Student: The target is a DUF1488 family protein: MHAIQMGLNPAMQAVDMVVEIDGRRVKALIPREVFELCLRSPATPEAWLRCCEEHADVLQAAIRRRFAAKPQDQVVVRSSDFGALAPDAEEAPS

The starting minibinder is: NKKYSKPVQLGREIVKVKGKTYELETWVLPFNEGGKPKYTVVNVIVEEDEGGFLQAKPFKSFILSKKELKKFIKNQKKEFKKFKKEAIKKLKQ

Co-folded model of the target and the binder:
């Protein structure tokens, strides 16, 4: 299970991913906060794209959960999709 | 201080290389690191994929302080000209 396409979305400080779910093309927006707070990516767009490749399974799982809850052609991944990861990230950098 | 509180496009130019059209863009992406404002400046090359969708790919990026960003902006025309030259060279390969 792989992302079909991905590209930078500078206006949204995000990565756009297109994922196929049940024969449908779903567009997912992965904002900077997910990369930096949940996946511990460096603050560079190159790193965000690399992070998408390295964490494809985790990201696709989050996308599939949101799609299952509300089937839409477009979804936005949030830090709340990574609850177990987000608390550690907030405490660690203080 | 709200000026660079959201992403801002500093520069944009359409170029044609080997018959294919690209859009070169420079963006400022603000963020906070340890309570201090920081800025990712990214040079982006936008092209159309086989399906007709625009795909934006980072060409080069820098993380700048507020002071460094002000200097970068003062030299924006020179910086964009450098980006354009390097991008065209890569796209010809």
């Amino acid at each position: 299970m792989h992302a079909i396409q991905m590209g930078l979305n500078p206006a949204m400080q995000a990565v756009d991913m297109v994922v196929e779910i049940d024969g449908r093309r779903v567009k997912a927006l992965i904002p900077r906060e997910v990369f930096e707070l949940c996946l511990r990516s460096p603050a560079t767009p190159e790193a965000w794209l690399r992070c998408c490749e390295e964490h494809a399974d985790v990201l696709q799982a989050a996308i599939r959960r949101r799609f299952a809850a509300k089937p839409q052609d477009q979804v936005v991944v949030r830090s709340s999709d990574f609850g177990a990861l987000a608390p550690d990230a907030e405490e660690a950098p203080s | 201080n709200k000026k660079y509180s959201k992403p801002v496009q500093l520069g944009r130019e359409i170029v044609k290389v080997k018959g294919k059209t690209y859009e070169l863009e420079t963006w400022v992406l603000p963020f906070n690191e340890g309570g201090k404002p920081k800025y990712t400046v990214v040079n982006v090359i936008v092209e159309e994929d086989e399906g007709g969708f625009l795909q934006a790919k980072p060409f080069k990026s820098f993380i700048l302080s507020k002071k460094e960003l002000k200097k970068f902006i003062k030299n924006q025309k020179k910086e964009f000209k450098k980006f354009k030259k390097e991008a065209i060279k890569k796209l010809k390969q």

All structures and binding effects here are computed estimates that only experiments could confirm.

The first step makes the binder mutations P7->I and F59->I. P7, in a loop, rests against target A11 and Q13, while F59, on strand 4, has no steady partner. What happens?

Tutor: The pair is predicted to be strongly deleterious, so the starting design remains the template on which mutations are made. The variant cannot be placed reliably on the target, leaving no contacts to explain the loss.

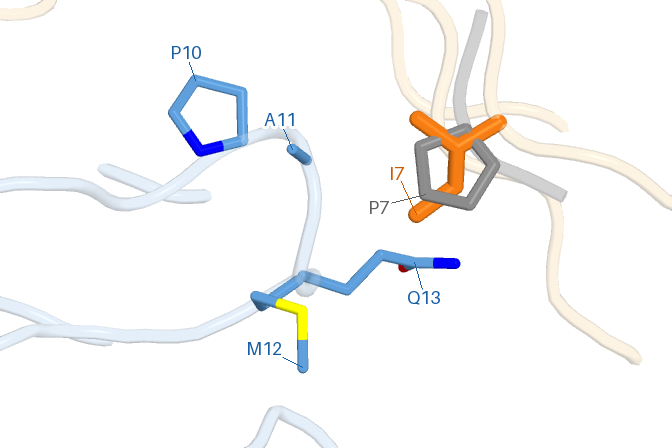
P7->I overlaid on the earlier pose, with the old side chain gray, the new one orange, and target P10, A11, M12 and Q13 blue. The close-ups each come from a single predicted structure, whose polar contacts are dashed; the text goes by what most predictions agree on, which may be fewer bonds.

Student: What about G51->F with A56->G? Loop residue G51 has no lasting contact, and A56, on strand 4, touches target L8 and shares a backbone hydrogen bond with it.

Tutor: This is computed to be favorable and becomes the template. F51 reaches target Q5, and G56 keeps the hydrogen bond, which needs no side chain. The added aromatic surface may help, though the two effects cannot be separated.

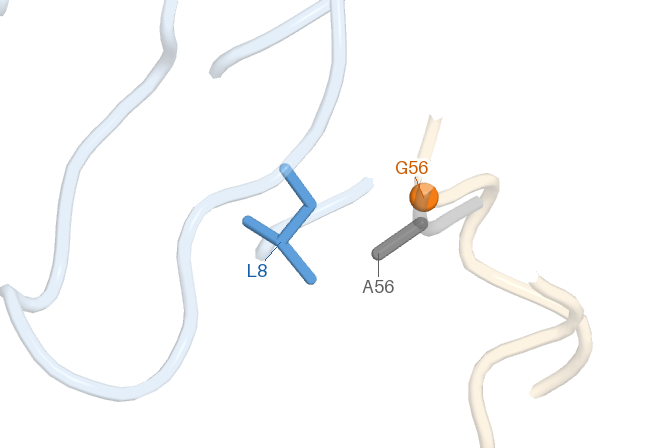
A56->G beside target L8.

Student: Binder S61, on strand 4, hydrogen-bonds to target E46, partly through the backbone. How does S61->K fare?

Tutor: It is predicted to impair binding severely and is dropped. No dependable pose emerges. Although lysine could in principle pair with glutamate, its long side chain may not fit here.

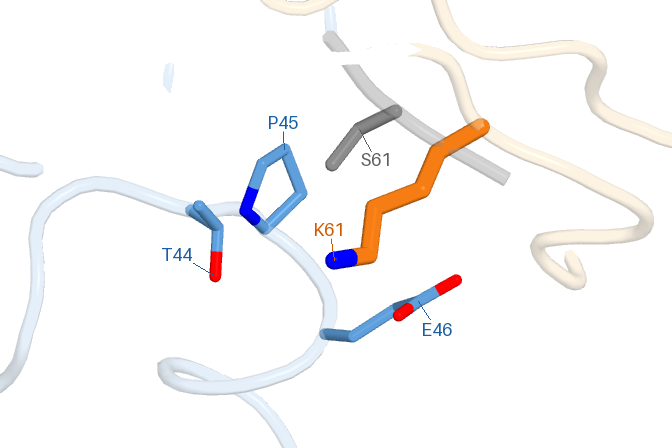
S61->K near target T44, P45 and E46.

Student: Next come L29->K and Q55->I. L29, on strand 2, lies against target P10, Q13 and W48, and Q55, on strand 4, against target M6.

Tutor: Together they are computed to be highly unfavorable, and the template stands. The binding geometry becomes uncertain. Burying a charge beside proline and tryptophan is a plausible cause, but Q55->I may contribute.

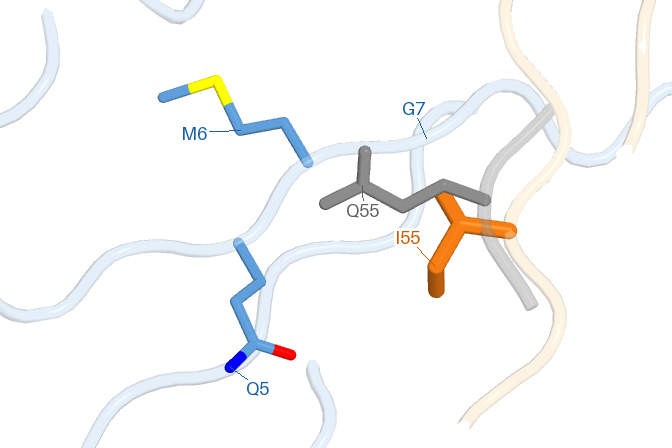
Q55->I overlaid on the earlier pose, near target Q5, M6 and G7.

Student: And F53->H with F59->K, both on strand 4? In the template, F53 leans on target R25 and F59 grazes target E46.

Tutor: That step is predicted to be very deleterious, so neither is kept. Losing two hydrophobic rings might unsettle the strand, but without a credible pose this is conjecture.

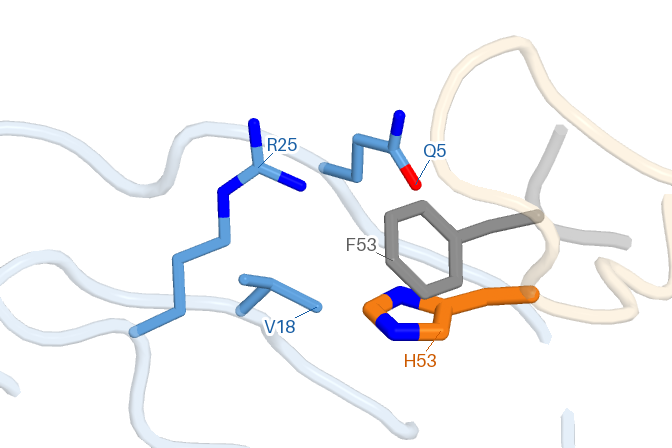
F53->H near target Q5, V18 and R25.

Student: What do L29->A and I63->V do? L29 contacts target P10, Q13 and W48, while I63, on strand 4, only brushes target A43 and T44.

Tutor: They are predicted to impair binding greatly and are discarded. A29 retains only Q13, and V63 has no steady contact. Binder F53 gains target V18, but binder P58 loses target P45. Both replacements of L29 suggest that a sizable hydrophobic residue belongs there, though neither occurs alone.

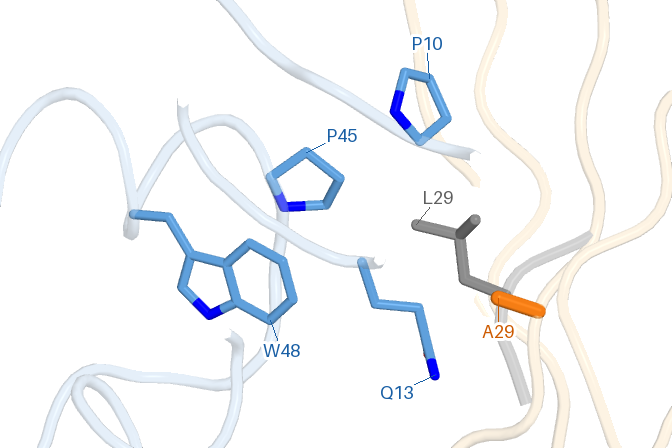
L29->A with target P10, Q13, P45 and W48.

Student: Binder P58, on strand 4, sits among target L8, P45, E46 and L49. What comes of P58->I?

Tutor: It is predicted to be beneficial and enters the template. I58 has the same neighbors, but isoleucine probably fills this largely hydrophobic patch better and suits a strand more than proline does. Elsewhere, binder D49 and F53 gain target Q5 and V18 respectively, while binder L29 and P30 lose target Q13, and binder V42 loses target P45.

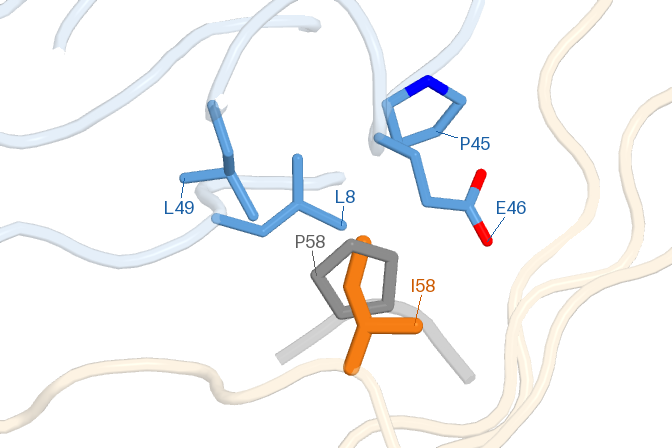
P58->I among target L8, P45, E46 and L49.

Student: Now N1->S and Q55->F. Loop residue N1 has no regular partner; Q55 touches target M6 and G7 and hydrogen-bonds to the G7 backbone.

Tutor: The combination is predicted to improve binding, and both carry forward. F55 gives up the hydrogen bond but spreads across target Q5, M6, G7 and V18, while binder F51 and F53 let go of Q5 and V18. Since S1 remains unengaged, the broad ring is the likelier contributor, though that is unproven.

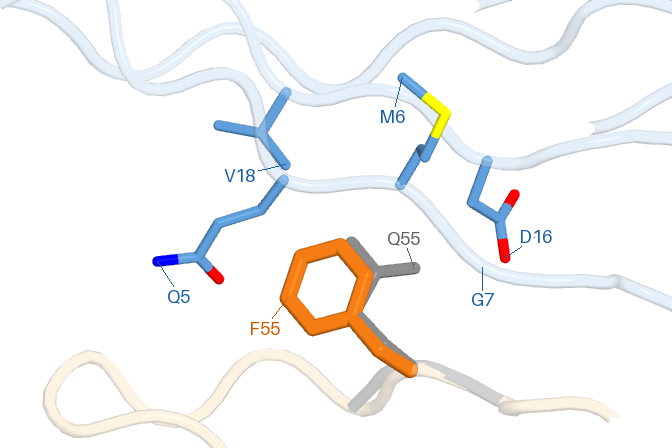
Q55->F with target Q5, M6, G7, D16 and V18.

Student: How about S5->Q with S61->A? Binder S5, in a loop, makes no stable contact, and S61 hydrogen-bonds to target E46.

Tutor: This pair is computed to be favorable, giving a new template. Binder Q5 forms a backbone hydrogen bond with target Q13, A61 nestles against E46, and binder Y4 gains target R32 and E33. Either mutation could be responsible. Given the lysine result, small size may matter more than hydrogen bonding at position 61.

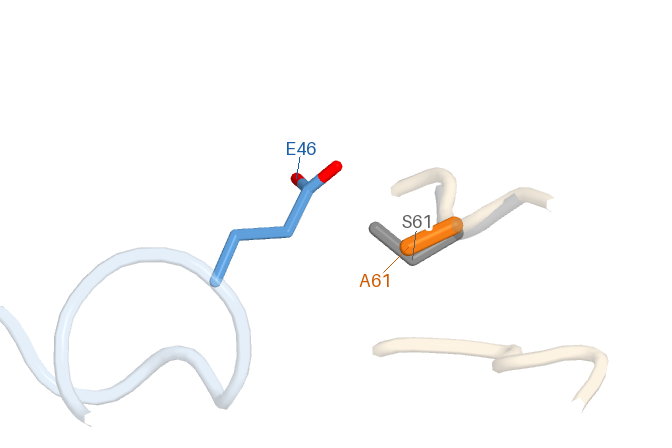
S61->A beside target E46.

Student: The next step pairs P7->I with F51->M. P7 touches target A11 and Q13, and F51 now lies against target R25.

Tutor: It is computed to be strongly unfavorable, so the template is unchanged. Both new residues keep those partners, and binder F53 adds target V18, so the contacts do not explain it.

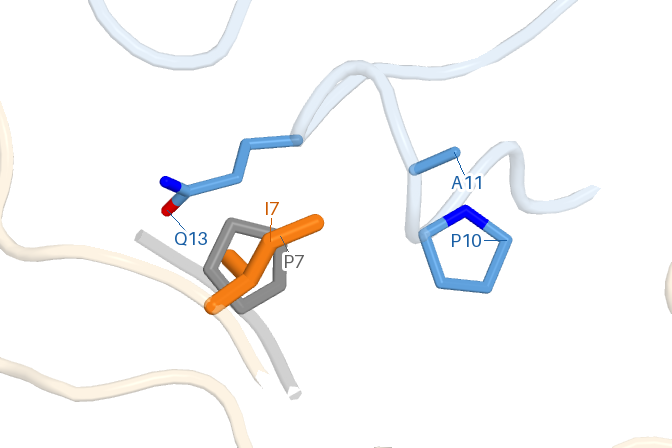
P7->I near target P10, A11 and Q13.

Student: What does I58->A do, where isoleucine meets target L8, P45, E46 and L49?

Tutor: The mutation is predicted to be deleterious, and isoleucine stays. A58 only just reaches L49. Alanine presumably leaves the patch underfilled, and new contacts from binder Y4 to target E36 and binder F53 to target V18 do not compensate.

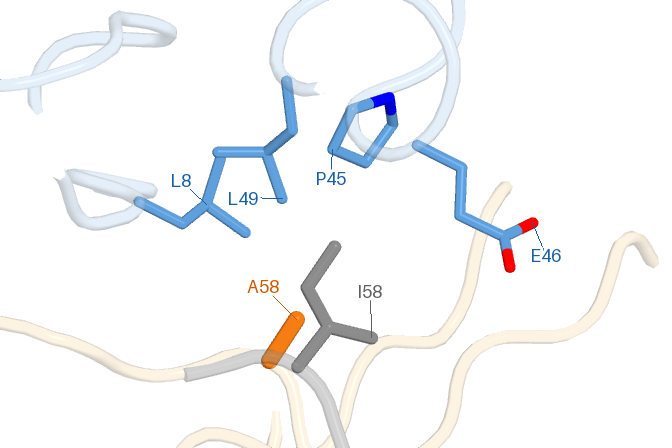
I58->A among target L8, P45, E46 and L49.

Student: And F31->W with F51->W? F31, on strand 2, covers target A43 and T44, while F51 meets target R25.

Tutor: These are predicted to impair binding sharply, and neither is adopted. W31 holds A43 but loses T44, W51 stays on R25, and binder F53 picks up target V18. The larger rings may fit awkwardly, though it is unclear which matters.

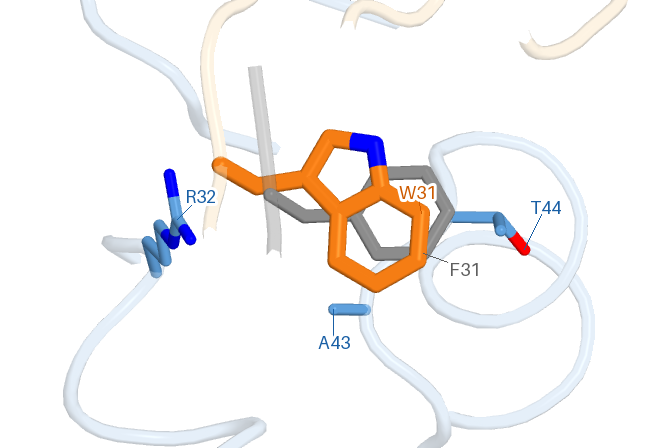
F31->W near target R32, A43 and T44.

Student: Then F31->V and I58->Y. F31 again starts on target A43 and T44, and I58 on target L8, P45, E46 and L49.

Tutor: The result is computed to be very unfavorable, leaving the template as it is. V31 loses T44, and Y58 loses L8 and P45. Binder V42 and A61 also part from target L8 and E46, although binder F53 and F55 gain target V18 and D16. Tyrosine may be too bulky where alanine is too small, but F31->V could share the blame.

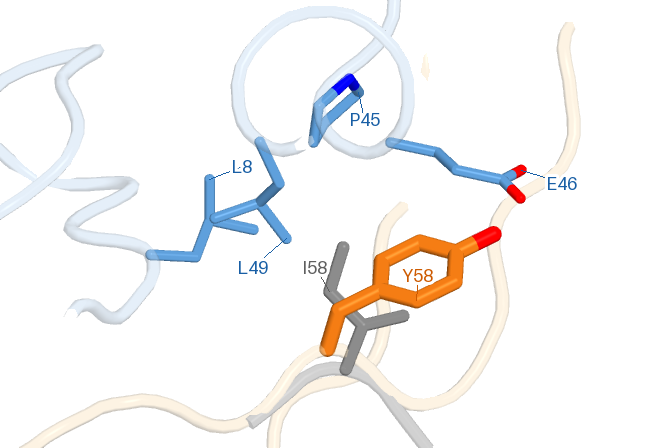
I58->Y among target L8, P45, E46 and L49.

Student: What about F51->L alone, at the contact with target R25?

Tutor: It is predicted to be neutral, and the template keeps F51. Leucine also lies against R25, and binder F53 gains target V18. An aromatic ring seems dispensable here, so the losses with methionine and tryptophan may reflect their shapes or their accompanying mutations.

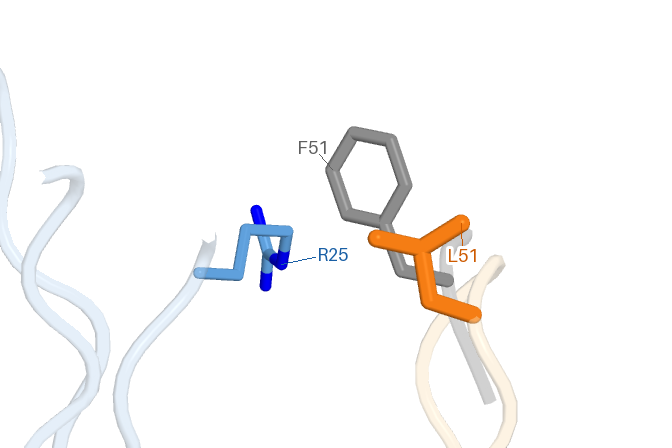
F51->L beside target R25.

Student: How do Y4->E and E25->R fare? Binder Y4, in a loop, rests on target R32 and E33; binder E25, on strand 2, skims target P10.

Tutor: They are predicted to be highly deleterious and are left out. E4 forms a salt bridge with R32, binder R25 has no lasting contact, and binder F53 gains target V18. An exposed charge pair may not repay the lost tyrosine packing, or the charge reversal on strand 2 may be costly.

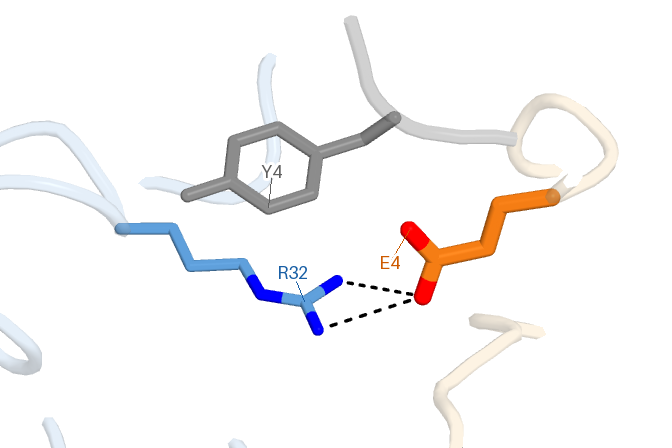
Y4->E beside target R32, with the old binder overlaid on the new pose.

Student: And P7->S, replacing the proline against target A11 and Q13?

Tutor: Binding is predicted to be essentially unchanged, so P7 stays. Serine still touches Q13 and hydrogen-bonds to the backbone of target P10 and A11, perhaps offsetting lost packing. The site may prefer compact residues, although isoleucine appears there only alongside other mutations.

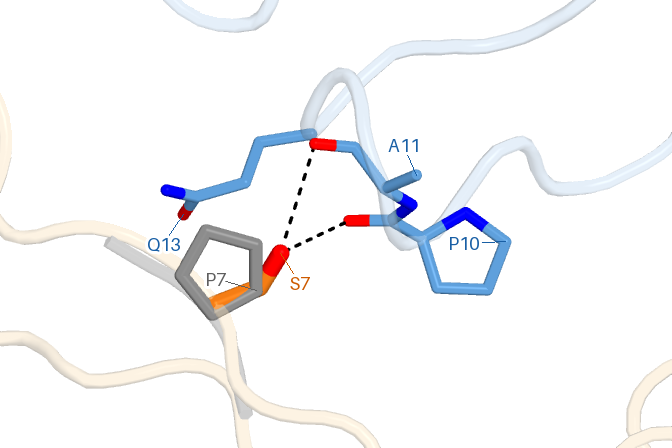
P7->S near target P10, A11 and Q13.

Student: Which design is best overall?

Tutor: The template carrying N1->S, S5->Q, G51->F, Q55->F, A56->G, P58->I and S61->A is computed to be far more favorable than the start, with a confidently predicted interface. Its sequence is: SKKYQKPVQLGREIVKVKGKTYELETWVLPFNEGGKPKYTVVNVIVEEDEFGFLFGKIFKAFILSKKELKKFIKNQKKEFKKFKKEAIKKLKQ

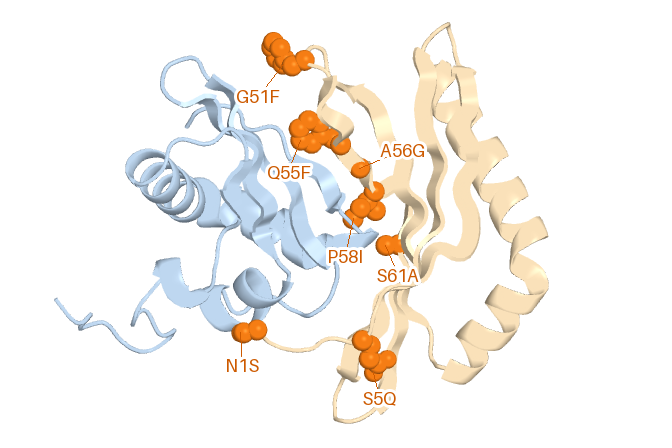
The final complex, with the target pale blue, the binder pale orange, and side chains that differ from the start as orange spheres.

Student: What does this target want from a binder?

Tutor: The predictions favor mostly hydrophobic packing, with side chains sized to each site. The clearest case is isoleucine at binder position 58, against target L8, P45, E46 and L49. Along the same strand, they favor phenylalanine at 55 over target Q5, M6, G7 and V18, a backbone hydrogen bond from 56 to target L8, and a small residue at 61 beside target E46.

Paired mutations suggest, less firmly, keeping leucine at binder position 29 against target P10, P45 and W48, phenylalanines at 31 by target A43 and T44 and at 53 by target R25 and K27, and tyrosine at 4 on target R32 and E33. Binder position 7 accepts proline or serine, and 51 phenylalanine or leucine.

The predictions argue against lysine at 61 and alanine at 58 and, more tentatively, against isoleucine at 7, oversized rings at 31, 51 or 58, and trading packed side chains for charged ones, even when an opposite charge lies nearby.